Side-chain edits in a nanobody against a Sulfuricurvum host attachment protein

The target is a host attachment protein from Sulfuricurvum, or possibly one domain of it: MEYNGKYLIVADMGELKCYQVKWIEETDRYHLELQYDLDYIEGRQTPGETLSDGRGRFRHESGDDHGVEHESQQRLIHHIANDISVFLADIPEKSCYLAFPAKHHNELISALSKSAQNALAKNIAADLVKCPVEDLISHF

The starting binder is a nanobody of 116 residues: EVQLVESGGGLVQPGRSLTLSCAASGFFFRLSIMGWYRQAPGKQRELVAAIGNRRAKYADSVKGRFTISRDNAKNSIYLQMNSLRPEDTALYYCAARLPPSGREYWGQGTQVTVSS

The site on the target combines strand residues, including Tyr7, Ile9, Cys18 and the stretch from Leu34 to Asp39, with a helix carrying His79, Asp83, Val86, Phe87 and Leu88. It is a largely hydrophobic surface with several acidic side chains, and the nanobody meets it with all three binding loops, CDR1, CDR2 and CDR3. Numbering runs sequentially along each chain and follows no antibody scheme.

Every structure here, and every gain, loss or lack of change, is computed rather than measured. Each variant is made from the best design so far, called the working design, and compared with it.

The first variant is Leu31Trp, in CDR1. The leucine rests against the target's Leu38, Asp83, Val86 and Phe87, spanning strand and helix. The edit is predicted to render the binder far less potent. The model finds no reliable placement for the variant, so there are no new contacts to read. Probably a space enclosed by these residues suits leucine but cannot take a broad, rigid indole ring.

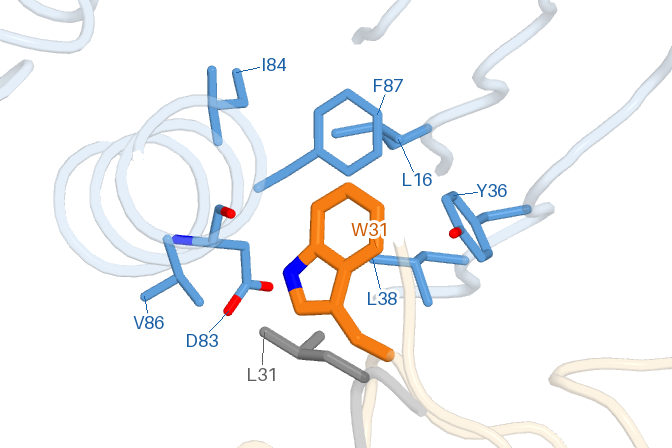
Leu31Trp near the target's Leu38, Asp83, Val86 and Phe87, with the old side chain gray, the new one orange and target residues blue. Each close-up shows one of several predicted models, with close polar atoms joined by dashes; the text goes by what most predictions agree on, which may be fewer bonds.

Leu31Arg puts a long, charged side chain at the same junction of strand and helix. Modelled engagement of the target is greatly reduced, and the binding geometry is again uncertain. Although the target's Asp83 offers a nearby negative charge, the other neighbours are nonpolar, and burying arginine among them likely costs more than a salt bridge could repay. Leu31 stays.

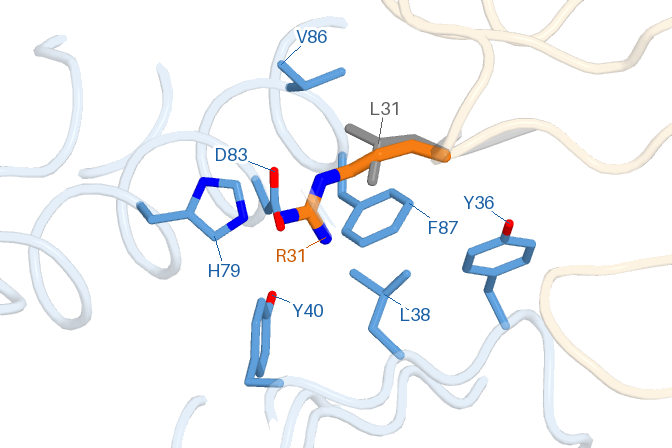
Leu31Arg, laid onto the working design's pose, with the target's Leu38, Asp83, Val86 and Phe87.

Gly52Lys changes a CDR2 residue that only grazes the target's Tyr36. Predicted affinity goes sharply down, and the edit is dropped. No dependable complex emerges, and so faint a contact cannot explain the loss. Glycine may matter for the room it leaves or for the backbone angles it allows.

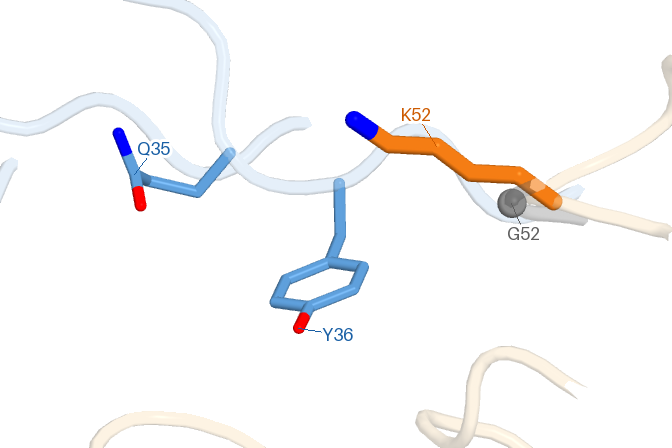
Gly52Lys beside the target's Gln35 and Tyr36.

Asn53Thr + Pro99Asn alters two loops. Asn53 in CDR2 lies against the target's Leu38, while Pro99 in CDR3 contacts its Gln35, Tyr36 and Phe87. The pair renders the binder much less potent in the prediction and is set aside. The model cannot settle on a bound arrangement. Replacing a rigid, nonpolar ring with an amide beside two aromatic residues is a plausible cause, but the branched threonine could also be responsible.

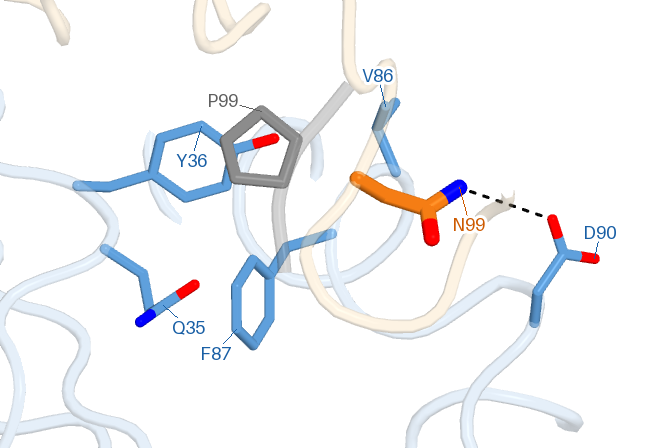
The Pro99Asn edit of the pair, with the target's Gln35, Tyr36 and Phe87.

Arg55Phe, in CDR2, replaces an arginine that forms a salt bridge with the target's Asp37. Computed engagement falls far below that of the working design, which keeps Arg55. There is no trustworthy pose to inspect. The lost charge need not be the main cause, since a large, wholly nonpolar ring may itself sit poorly beside a carboxylate.

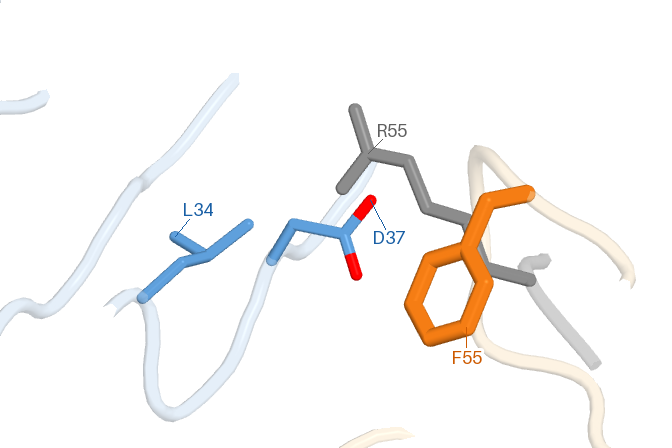
Arg55Phe near the target's Leu34 and Asp37.

Phe28Pro + Arg30Ser makes two changes in CDR1. Phe28 leans on the target's Val86, and Arg30 makes a backbone hydrogen bond to its Tyr36 and a salt bridge with its Asp83. Expected affinity drops steeply, so the pair is rejected. The variant has no convincing placement on the target. Serine cannot replace the salt bridge, which makes it a suspect, although this variant alone cannot separate the two edits.

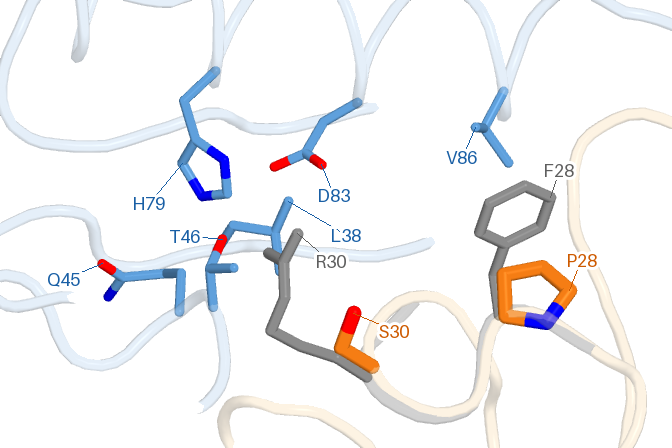
Phe28Pro + Arg30Ser, laid onto the working design's pose, with the target's His79, Asp83 and Val86.

Ser32Ile + Arg55Tyr changes the CDR1 serine whose backbone hydrogen bonds to the target's Tyr36, along with the arginine paired with its Asp37. The edits are predicted to render the binder less potent, and neither is kept. Ile32 only brushes Tyr36 and Tyr55 finds no lasting partner, though the binder's Leu98 gains contact with the target's Phe87. Two polar interactions seem to have been traded for too little packing, with the share of each edit unknown.

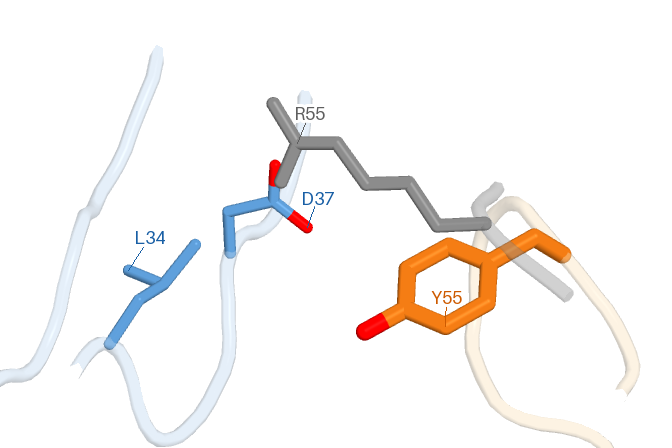
The Arg55Tyr edit of the pair, with the target's Leu34 and Asp37.

Phe28Pro now comes alone, replacing the ring that rests on the target's Val86. Modelled engagement improves, and Pro28 enters the working design. Proline touches the same valine, so the contacts do not explain the gain. Its restricted backbone may help hold CDR1 in a suitable shape. The result also points to Arg30Ser as the likely liability in the earlier pair.

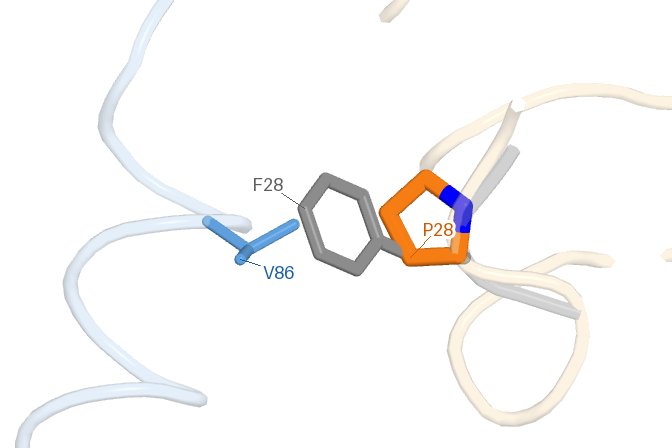
Phe28Pro beside the target's Val86.

Arg55His returns to the salt bridge with the target's Asp37. Predicted affinity is about level, and the working design retains arginine. Histidine hardly reaches Asp37, while the binder's Arg30 gains a hydrogen bond to the target's His79. The bridge thus appears dispensable, at least with Pro28 present. A small polar ring may suit this spot better than the larger rings of phenylalanine and tyrosine.

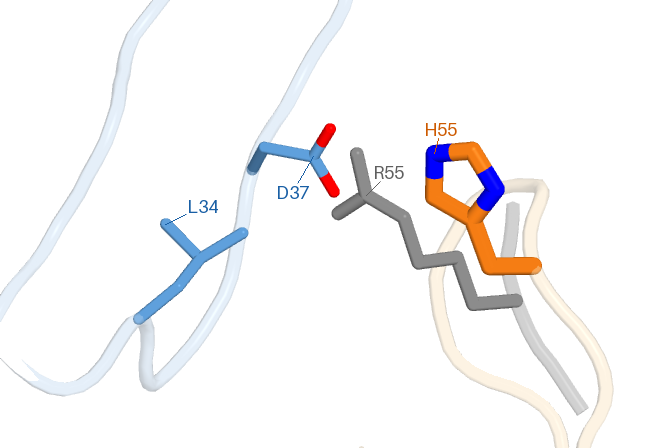
Arg55His near the target's Leu34 and Asp37.

Ser32Asn puts an amide on the residue whose backbone bonds to the target's Tyr36. In the model, this renders the binder far less potent, and it is discarded. No reliable complex is available to explain why. A side-chain change need not remove a backbone bond, but asparagine has its own conformational and hydrogen-bonding preferences and might reshape the loop.

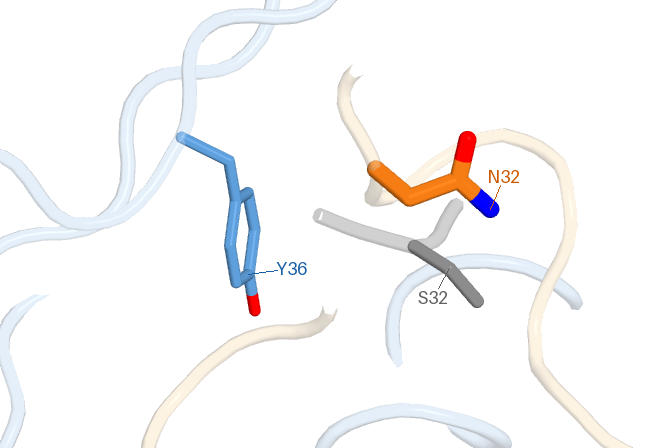
Ser32Asn beside the target's Tyr36.

Gly52Met + Pro99Tyr enlarges both the glycine that skims the target's Tyr36 and the proline lying on its Gln35, Tyr36 and Phe87. Computed engagement is greatly reduced, leaving the working design unchanged. The bound position is uncertain. Crowding at position 52 would fit both this result and Gly52Lys, though the pair does not isolate it.

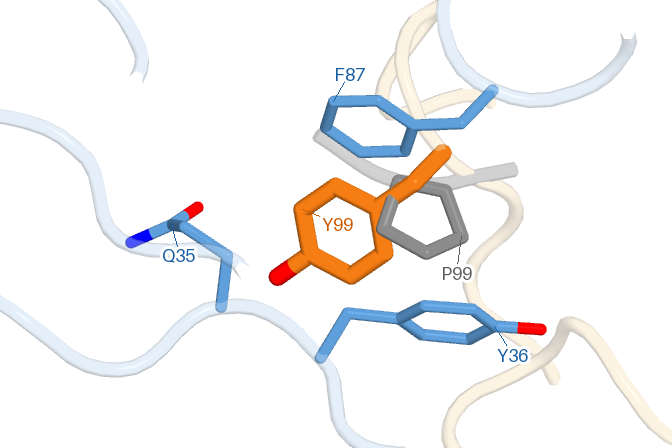
The Pro99Tyr edit of the pair, with the target's Gln35, Tyr36 and Phe87.

Arg54Thr, in CDR2, removes an arginine that forms salt bridges with the target's Asp37 and Asp39. Expected affinity stays roughly flat, and the edit is not adopted. Thr54 makes no persistent contact with the target. Salt bridges near solvent often contribute little overall because water stabilizes the separated charges well, and that may be the case here.

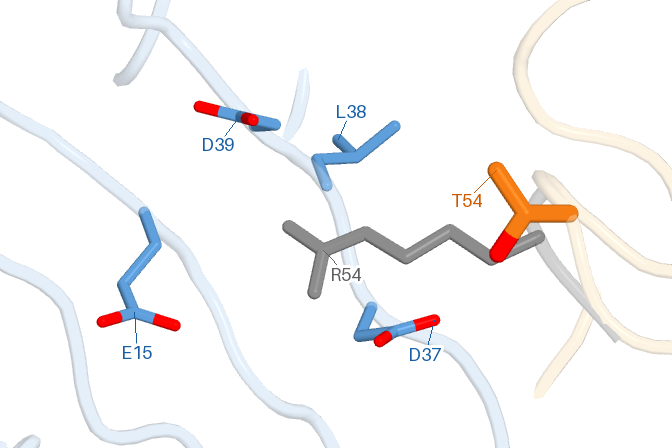
Arg54Thr near the target's Glu15, Asp37 and Asp39.

Ser32Tyr + Arg54Lys changes that same arginine together with the serine bonded through its backbone to the target's Tyr36. The pair is predicted to render the binder more potent, and both edits are carried forward. Tyr32 makes only glancing contact with Tyr36, and Lys54 keeps just the bridge to the target's Asp39.

The added contacts lie elsewhere. The binder's Arg30 hydrogen bonds to the target's His79, and Leu98 meets the target's Phe87. The binder's Pro100 gains a backbone hydrogen bond to the target's Tyr7 while leaving its Gln35. A small resettling of the loops may account for the benefit, which cannot be assigned to either edit alone.

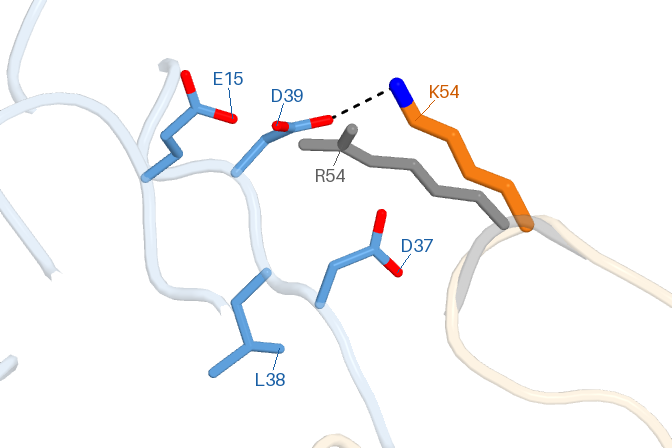
The Arg54Lys edit of the pair, with the target's Glu15, Asp37 and Asp39.

Leu98Gly removes a CDR3 side chain that rests on the target's Val86 and Phe87. Modelled engagement is reduced, so leucine remains. Gly98 merely grazes the target's Tyr36, and the nanobody shifts. Its Ile33 now meets the target's Gln35, and its Asn53 forms backbone hydrogen bonds with the target's Asp37. Meanwhile Pro28 leaves the target's Val86, and Arg30 loses its hydrogen bonds to the target's Tyr36 and His79. Leucine probably braces the binder against the helix in a way that extra strand contacts do not replace.

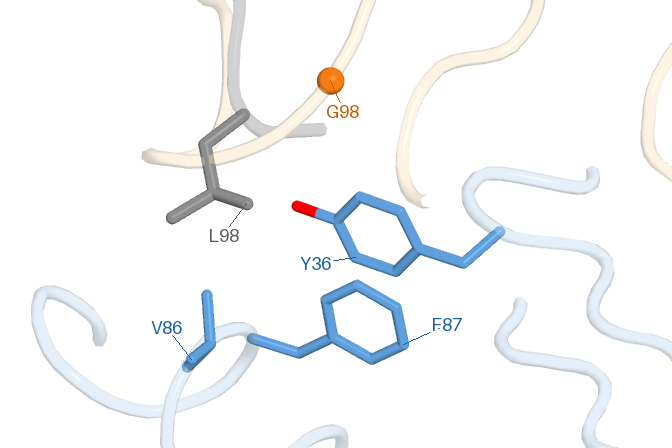
Leu98Gly with the target's Tyr36, Val86 and Phe87.

Pro99Tyr is next tried alone, at a proline now touching the target's Gln35 and Tyr36. Predicted affinity barely moves, and proline is retained. Tyr99 spreads across the target's Tyr7, Cys18, Gln20 and Gln35, and the binder's Pro100 reaches the target's Leu88. However, Pro100 loses its hydrogen bond to Tyr7, and the binder's Pro28 parts from the target's Val86, so gains and losses may cancel. This tolerance further implicates Gly52Met in the earlier pair, although the working design has changed since then.

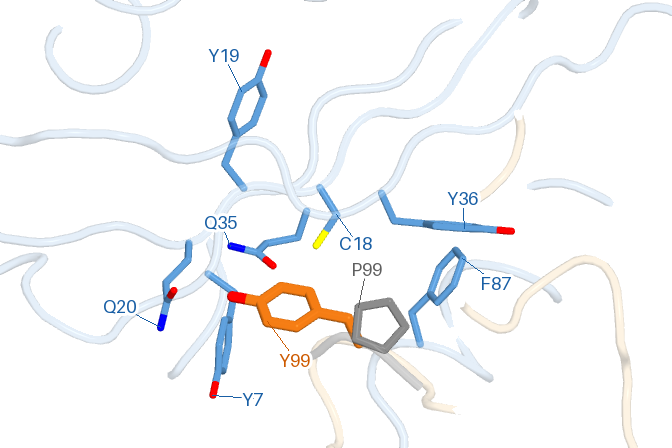
Pro99Tyr among the target's Tyr7, Cys18, Gln20 and Gln35.

Pro100Phe replaces the neighbouring CDR3 proline, which contacts the target's Tyr7 and Phe87 and makes a backbone hydrogen bond to Tyr7. The edit renders the binder more potent in the prediction and joins the working design. Phe100 nestles among the target's Tyr7, Ile9, Cys18, Phe87 and Leu88. The hydrogen bond goes, and the binder's Pro28, Leu98 and Pro99 lose contact with the target's Val86, Phe87 and Gln35, respectively. Filling a hydrophobic recess between strands and helix likely outweighs those losses.

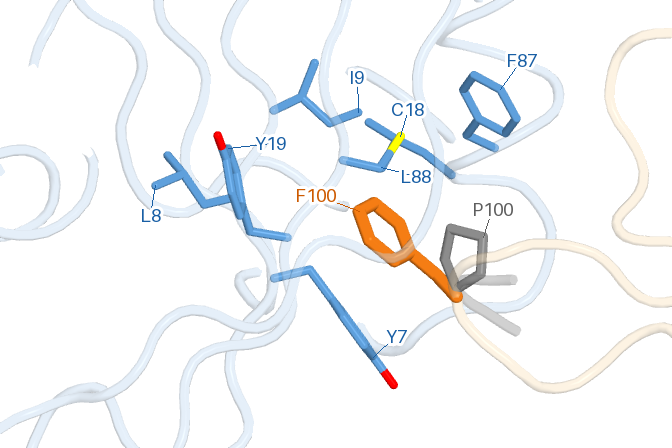
Pro100Phe among the target's Tyr7, Ile9, Cys18, Phe87 and Leu88.

Arg30Ser shortens the CDR1 residue that has a backbone hydrogen bond to the target's Tyr36, a hydrogen bond to its His79 and a salt bridge with its Asp83. Computed affinity goes down, and arginine stays. Ser30 preserves only the backbone bond. The binder's Leu98 regains the target's Phe87 and Phe100 reaches the target's Gln35, but these contacts apparently cannot replace the polar links to the helix. That reading also fits Phe28Pro + Arg30Ser.

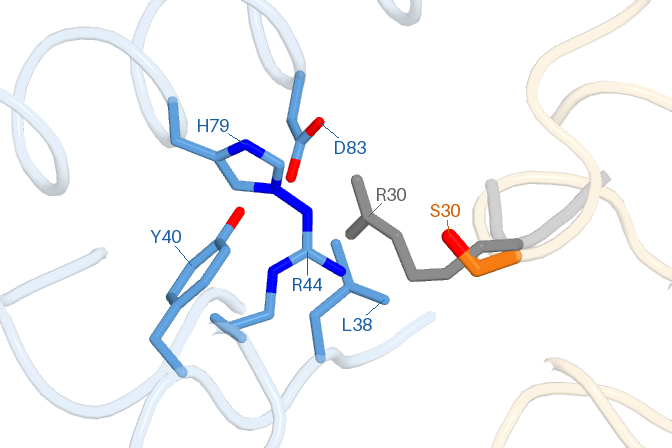
Arg30Ser near the target's Leu38, His79 and Asp83.

The best design overall carries Phe28Pro + Ser32Tyr + Arg54Lys + Pro100Phe. It is predicted to bind far better than the starting nanobody, and its interface is modelled with confidence. Its sequence is: EVQLVESGGGLVQPGRSLTLSCAASGFPFRLYIMGWYRQAPGKQRELVAAIGNKRAKYADSVKGRFTISRDNAKNSIYLQMNSLRPEDTALYYCAARLPFSGREYWGQGTQVTVSS

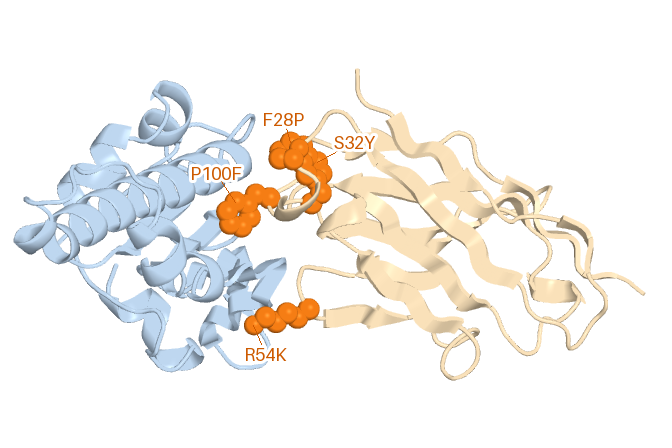
The whole final complex, with the target pale blue, the binder pale orange and the side chains that differ from the start as orange spheres.

The predictions favor a binder that covers the hydrophobic surface between this target's strands and helix with side chains of fitting size. That means leucine at position 31 against the target's Leu38, Val86 and Phe87, leucine at 98 against its Val86, and phenylalanine at 100 reaching its Tyr7, Ile9, Cys18, Phe87 and Leu88. The binder's Ile33, Asn53 and Pro99 complete the packing around the target's Tyr36, and position 99 also tolerates tyrosine.

Among the binder's charged residues, Arg30 has the clearest support, pairing with the target's Asp83 and His79. Lys54, Arg55 and Arg103 form salt bridges with the target's Asp39, Asp37 and Asp90, respectively, but threonine at 54 or histidine at 55 costs little, and position 103 is untested. Proline at 28 and the combination of Tyr32 with Lys54 are also favored, perhaps through loop shape. The changes to avoid, as far as the predictions go, are bulk or charge at 31, long side chains in place of Gly52, asparagine at 32, phenylalanine at 55, and cutting back the side chains of Arg30 or Leu98.